# Shaping a nanobody against a bacterial transporter subunit

The target was the ATP-binding subunit of a bacterial leucine/isoleucine/valine transporter.

Target sequence: MLKLENVVAGYGRTRILNGVSMNVPSGGLVALLGGNGTGKSTTLKSIVGLVAVQQGQVELNGNAINAVPAEERVAHGLSLVPQGKEVFSAMSVEENLLMGAFHRRRDRKMIAEDLEGIYGRFRRLKERRRVDAGLLSGGERQMLSIGRSLMARPSVLLLDEPSAALAPRVVEEIAEAILNLRSLGLTLLLVEQNVGMALDIADYIYVIRGGRIAYEREVGSGIAMEELQEFYLGAERH

Starting nanobody: DVQLQASGGGSVQAGGSLRLSCVASQNISSSLPVGWYRQVPGSQRERVALIIFEIILYAGSVEGRFTISRDNAKNSIYLQMNNLKPEDSAVYYCRAVSERQYWGQGTQVTVSS

In silico complex, binder last:
Amino acid sequence: MLKLENVVAGYGRTRILNGVSMNVPSGGLVALLGGNGTGKSTTLKSIVGLVAVQQGQVELNGNAINAVPAEERVAHGLSLVPQGKEVFSAMSVEENLLMGAFHRRRDRKMIAEDLEGIYGRFRRLKERRRVDAGLLSGGERQMLSIGRSLMARPSVLLLDEPSAALAPRVVEEIAEAILNLRSLGLTLLLVEQNVGMALDIADYIYVIRGGRIAYEREVGSGIAMEELQEFYLGAERH
Amino acid sequence: DVQLQASGGGSVQAGGSLRLSCVASQNISSSLPVGWYRQVPGSQRERVALIIFEIILYAGSVEGRFTISRDNAKNSIYLQMNNLKPEDSAVYYCRAVSERQYWGQGTQVTVSS
């Protein structure tokens, strides 16, 4: 269970988050929607400790983690798939995957088993395991970034706009891959601008506007795409 | 820049042993990949052995015969090659990765039958 309670955060004197509260239930897939500058990425950065929480708290499984340094939060079960499909370009696909297990590097047998599990879930990565990651397509890099984050054996996986800059067919593949991660018992928080993707795979949605939660609703309770887009577009234009 | 100096190659009869050494010009983080590759003329380089933190991987053709190790105090990477076969003949290159890939200059291994 990941929970934010009245989180205030920002950069120096500039507040970006103005009291964000949200829940991500264990095993759930929750989407945080918003346009640029609304606080989506800052929310994820506050959870992983890259932005200091000035007020409120971030809880993981009932324990406040505000004081946990960012580099130690992966050991608490938090893993971030960052925007930009960042990979270690000079390393092979397999080397990239293994780098994700750094914090648990003494678990040699389990890491080898997890690597084989990743290859079972992401066959394209297995086929290309010897290829330098810099030679991968954008979609392949996104899959690699997800696979590398899974090698940390997270309980909570945070995804920062995984559909960004990808063709619609590739977005569908990424969405299906994210949805299938639920078989691992993961708790998933998806930050996105792509409303359609979020409605396709999320259990629950939040819309952030001006650093505040402006809207929230369970998916499948009759929400209209047009209604949600109006909240989303309104946040962008203000 | 990191410079890698490879040595220890030579000629040996089948069944023999060689130990390759690779010395880095500066400290290489133990959390970053280091390894040995080999290349036969006309072919692409192939991975022989890899160390990434405490994980060690070998090519199937050398498993049980080759051992990769590192000595951080000496900035060195080693490949102990036992029970050598003629098909192990190649130029062997050490590799280290940081912001980019760094390669040694290569050391020739020739195994005669």

The site combined a helical surface, including the target's Glu95, Leu98, Met99, Arg108 and Ile111, with loops carrying Ala90, Met91, Phe102, Arg105 and Asp132. Residues are numbered sequentially along each chain, not by an antibody scheme. Nothing was measured in a lab: all structures and effects on binding were computed.

## The CDR2 edge

Round 1 changed the binder's isoleucine 55 to leucine, and the predicted effect on binding was positive. Ile55 had rested against the target's Ile111, whereas leucine lay against Leu98 and Arg108. The two side chains are the same size, so moving the branch away from the backbone probably gave a better fit. Leu55 was carried forward.

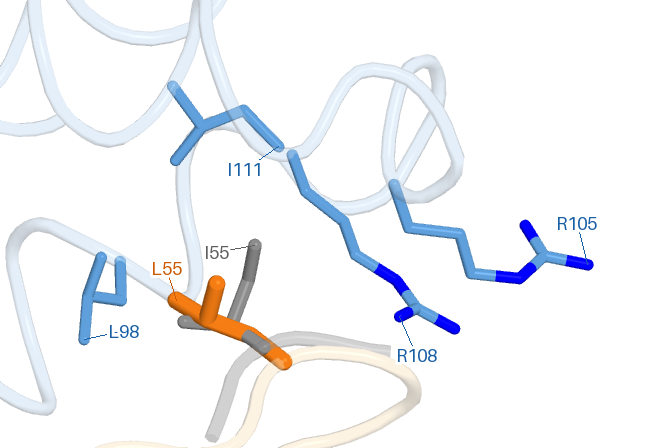
Isoleucine 55 to leucine near the target's Leu98, Arg108 and Ile111, with the old side chain gray, the new one orange and target residues blue. Each close-up shows one of several predicted models, with close polar atoms joined by dashes; the text counts only contacts that most of the models share.

## CDR3 and the Ala90 loop

In round 2, valine 97 went to tyrosine, and the target was predicted to be engaged far worse than by the best design so far. Valine had sat against the target's Ala90 and Met91. The variant had no reliable pose, perhaps because a large ring could not fit there.

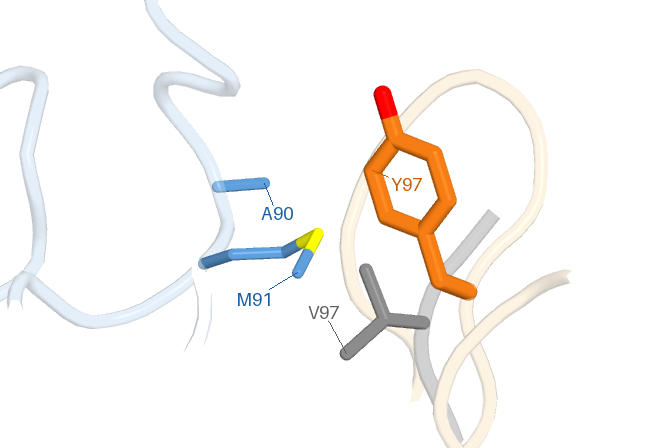
Valine 97 to tyrosine beside the target's Ala90 and Met91.

Round 3 took arginine 100 to glutamate, which left predicted binding about unchanged. Both side chains only grazed the target's Ala90, which may be why even a charge reversal mattered so little. The design kept Arg100.

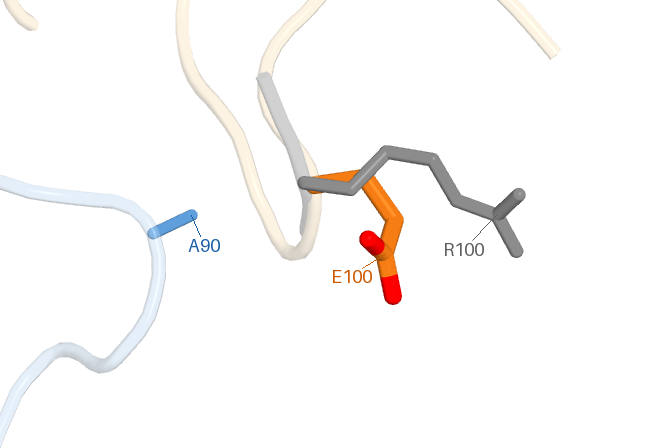
Arginine 100 to glutamate near the target's Ala90.

## Around Leu98 and Met99

Round 4 paired isoleucine 52 to tyrosine with glutamine 101 to asparagine, and the predicted advantage lay heavily with the best design so far. Ile52 had nestled against the target's Glu95, Leu98 and Met99, while Gln101 hydrogen-bonded to its Asp132. The variant could not be placed with confidence. Tyrosine may have crowded the helix, or the shorter asparagine may have fallen short of its partner.

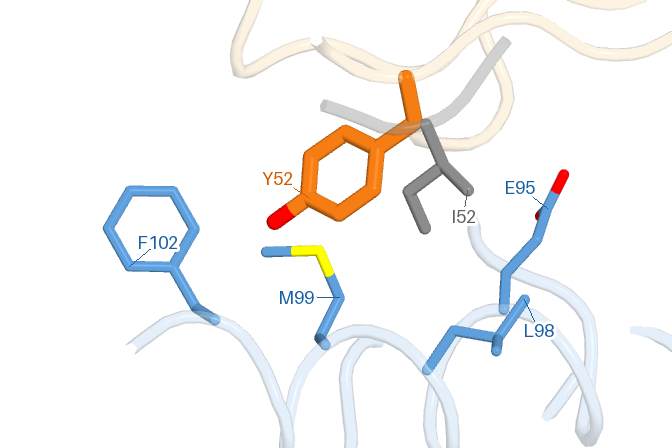
Isoleucine 52 to tyrosine, overlaid on the earlier pose, with the target's Glu95, Leu98, Met99 and Phe102.

Round 5 combined phenylalanine 53 to tyrosine with serine 98 to alanine, and the variant was expected to bind more strongly. Tyrosine kept the ring's contacts with the target's Leu98, Met99, Phe102 and Arg105, reached Ile111, and added a hydrogen bond to the Leu98 backbone. The binder's position 98 had no lasting target contact before or after, and its Val97 lost touch with Ala90. Both mutations were kept, though neither could be credited alone.

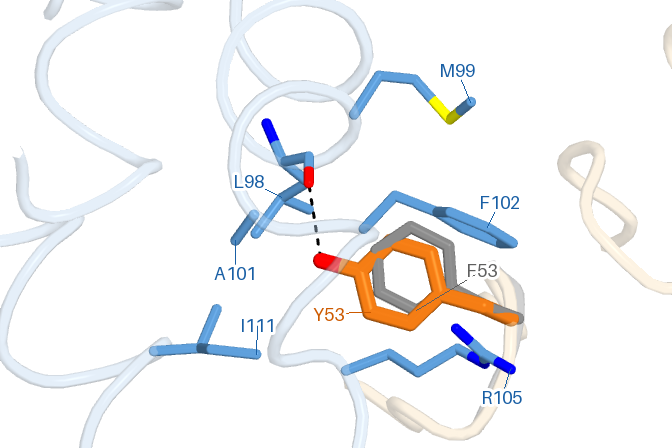
Phenylalanine 53 to tyrosine among the target's Leu98, Met99, Phe102, Arg105 and Ile111.

In round 6, leucine 32 went to valine in CDR1, with a strongly negative predicted effect on binding. Leu32 had only brushed the target's Met91 and Met99, yet the variant had no dependable pose. Such light contacts do not explain the result, though leucine may have supported the loop's shape.

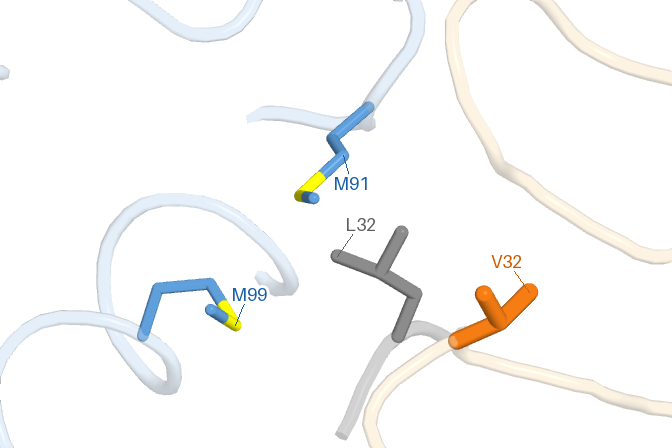
Leucine 32 to valine, overlaid on the earlier pose, near the target's Met91 and Met99.

## The polar side of CDR3

With arginine 95 changed to asparagine in round 7, modelled engagement of the target was far poorer. The binder's Arg95 had formed a salt bridge with the target's Glu95 and a hydrogen bond to the Ala90 backbone. No convincing pose emerged with asparagine, which is short and uncharged and probably could not replace those links.

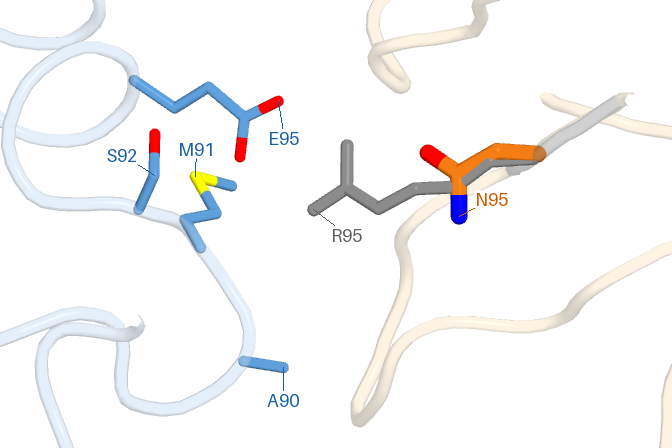
Arginine 95 to asparagine, overlaid on the earlier pose, with the target's Ala90, Met91, Ser92 and Glu95.

Round 8 changed glutamine 101 to arginine, making for a much worse binder in the prediction. Glutamine had hydrogen-bonded to the target's Asp132. Arginine might seem a natural partner for aspartate, but the variant's placement was uncertain. Its extra length and bulk may have outweighed the favorable charge.

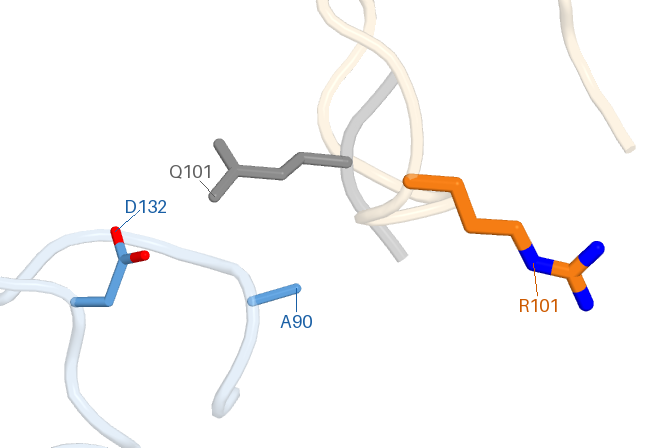
Glutamine 101 to arginine, overlaid on the earlier pose, near the target's Ala90 and Asp132.

## From Arg108 to Phe102

Round 9 set leucine 55 to glycine against the best design so far, and the variant lost by a wide predicted margin. Leucine had covered the target's Leu98 and Arg108, and without it there was no trustworthy pose. Glycine offers no side chain to pack and makes a backbone more flexible, either of which could have hurt.

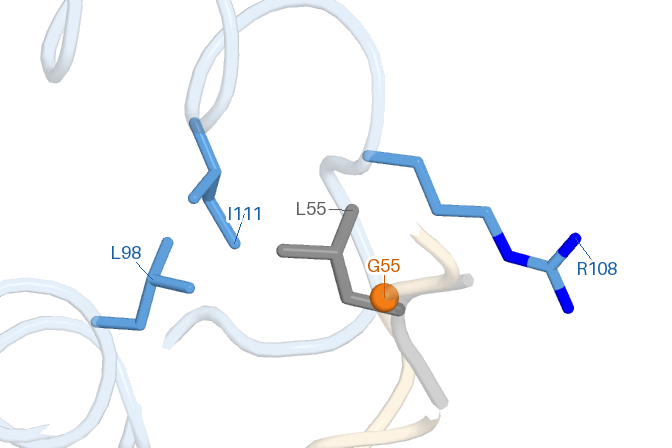
Leucine 55 to glycine, overlaid on the earlier pose, with the target's Leu98, Arg108 and Ile111.

Round 10 changed serine 31 to isoleucine, and computed binding was stronger. Both residues touched the target's Phe102, but isoleucine plausibly gave that ring a better nonpolar surface to lie on. Meanwhile the binder's Leu32 settled against Met91, and its Tyr53 lost contact with Ile111. Ile31 joined the best design so far.

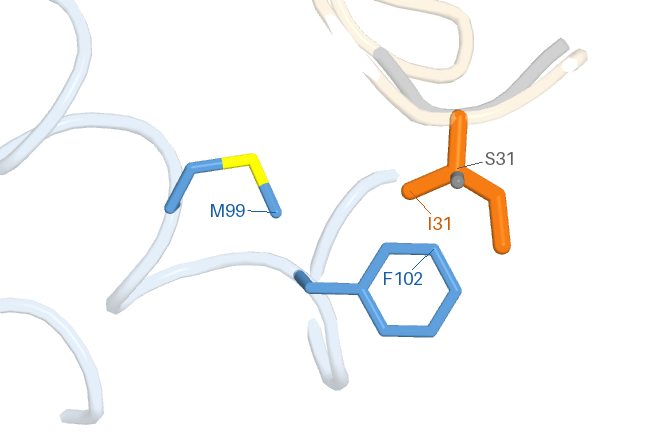
Serine 31 to isoleucine beside the target's Met99 and Phe102.

## The patch under position 53

In round 11, tyrosine 53 to glutamate had a sharply negative effect on predicted binding. Tyrosine had spanned the target's Leu98, Met99, Phe102 and Arg105, and the variant yielded no credible pose. Even with Arg105 nearby, a charged carboxylate was probably a poor substitute for a ring on this largely hydrophobic patch.

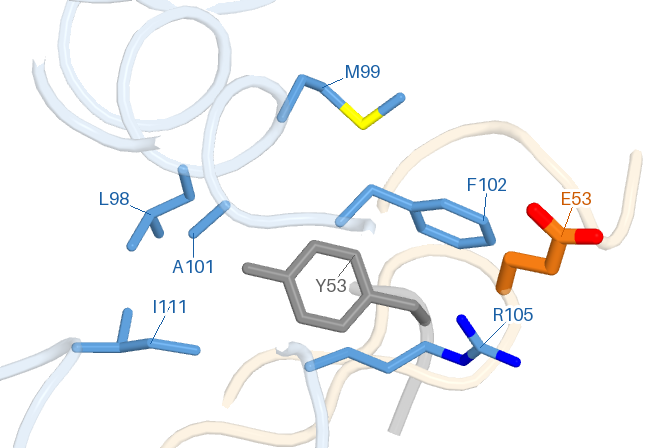
Tyrosine 53 to glutamate among the target's Leu98, Met99, Phe102 and Arg105.

Round 12 returned tyrosine 53 to phenylalanine, and the target was predicted to be engaged about as well as before. The hydrogen bond to the target's Leu98 backbone disappeared while the packing remained, suggesting that the ring mattered more than the hydroxyl. It also cautioned against attributing round 5's gain to that hydrogen bond. Tyr53 stayed.

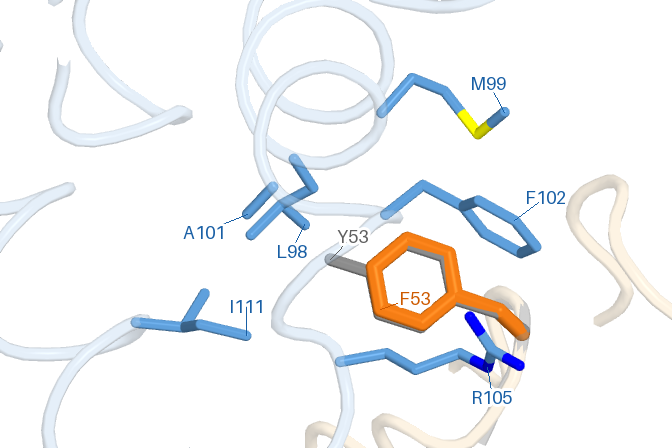
Tyrosine 53 to phenylalanine among the target's Leu98, Met99, Phe102 and Arg105.

## The rim of the site

Round 13 joined leucine 55 to phenylalanine with glutamine 101 to arginine, producing a far weaker predicted binder. Phe55 kept the target's Leu98 and Arg108 and also reached Ile111 and Ala112. Arg101 replaced the hydrogen bond to the target's Asp132 with packing and a salt bridge. These richer contacts did not explain the loss. Arg101 had already fared badly alone, so the effect of Phe55 remained unknown.

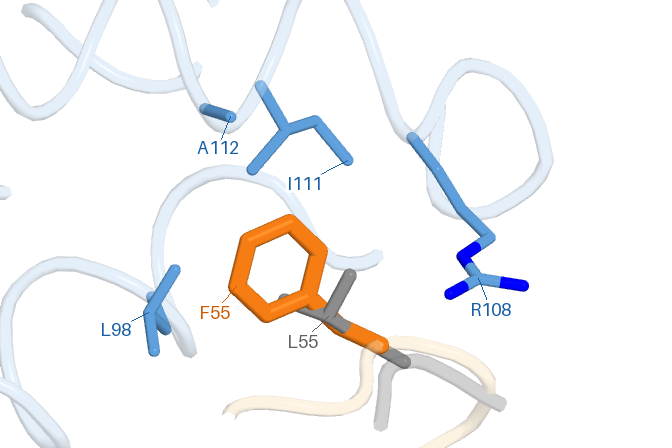
Leucine 55 to phenylalanine with the target's Leu98, Arg108, Ile111 and Ala112.

Round 14 changed isoleucine 31 to leucine, and the predicted advantage stayed with the best design so far. Leucine still met the target's Phe102, but the binder's Leu32 no longer packed against Met91. Isoleucine's branch next to the backbone may have held CDR1 in a more suitable shape.

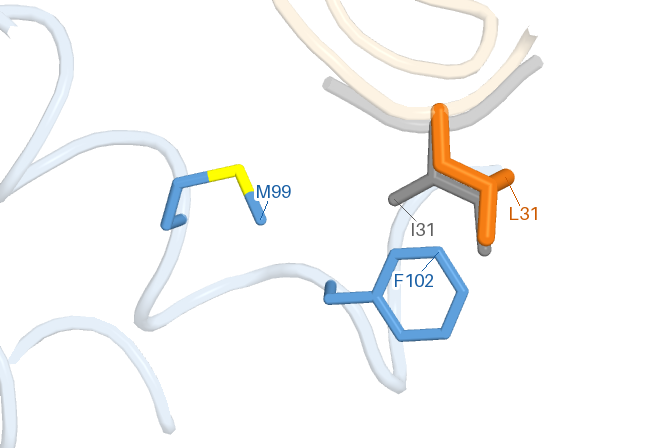
Isoleucine 31 to leucine beside the target's Met99 and Phe102.

## CDR2 along the helix

Round 15 combined leucine 50 to aspartate with tyrosine 53 to methionine, and the variant was expected to bind far less strongly. Leu50 had leaned on the target's Glu95, where aspartate now brought two negative charges together. Met53 kept tyrosine's packing partners but not its hydrogen bond. The binder's Leu32 and Glu54 also lost their packing against Met91 and Arg105, respectively. Repulsion was a plausible cause, but neither mutation was tried alone.

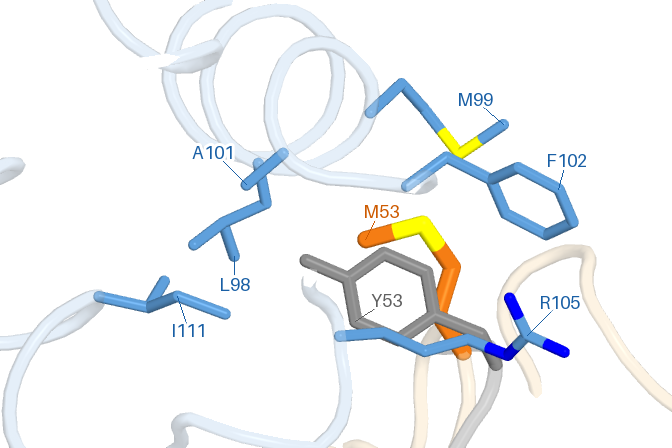
Tyrosine 53 to methionine among the target's Leu98, Met99, Phe102 and Arg105.

## What this target wants

The best design overall came from round 10 and carried Ile31, Tyr53, Leu55 and Ala98. It was predicted to bind far better than the starting nanobody, with a confidently modelled interface.

Final design: DVQLQASGGGSVQAGGSLRLSCVASQNISSILPVGWYRQVPGSQRERVALIIYELILYAGSVEGRFTISRDNAKNSIYLQMNNLKPEDSAVYYCRAVAERQYWGQGTQVTVSS

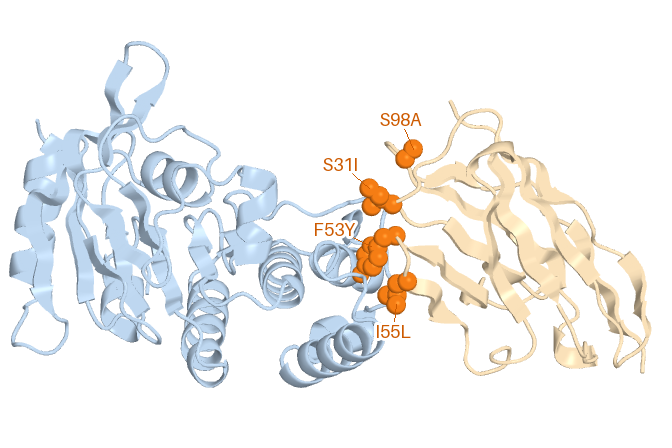
The final complex, with the target pale blue, the binder pale orange and side chains that differ from the start as orange spheres.

The predictions favor a well-fitted hydrophobic face on the binder. That means an aromatic ring at 53, tyrosine or phenylalanine, over the target's Leu98, Met99 and Phe102, with leucine at 55 against Leu98 and Arg108. In CDR1, they favor isoleucine at 31 against Phe102 and leucine at 32 against Met91, while in CDR3 the compact Val97 suits Met91. The binder's Leu50 and Ile52 line the helix too, though they were changed only alongside other positions.

On the polar side, the predictions favor keeping the binder's Arg95 for the target's Glu95 and Ala90 backbone, and its Gln101 for Asp132. Salt bridges from the binder's Arg47 to Glu94 and from its Glu54 to Arg105 were modelled but never probed, and position 100 tolerated either charge.

The predictions argue against a bulky ring at 97, glutamate at 53, shorter side chains at 32, 55 or 95, arginine at 101 and, less certainly, an acid at 50 facing the target's Glu95.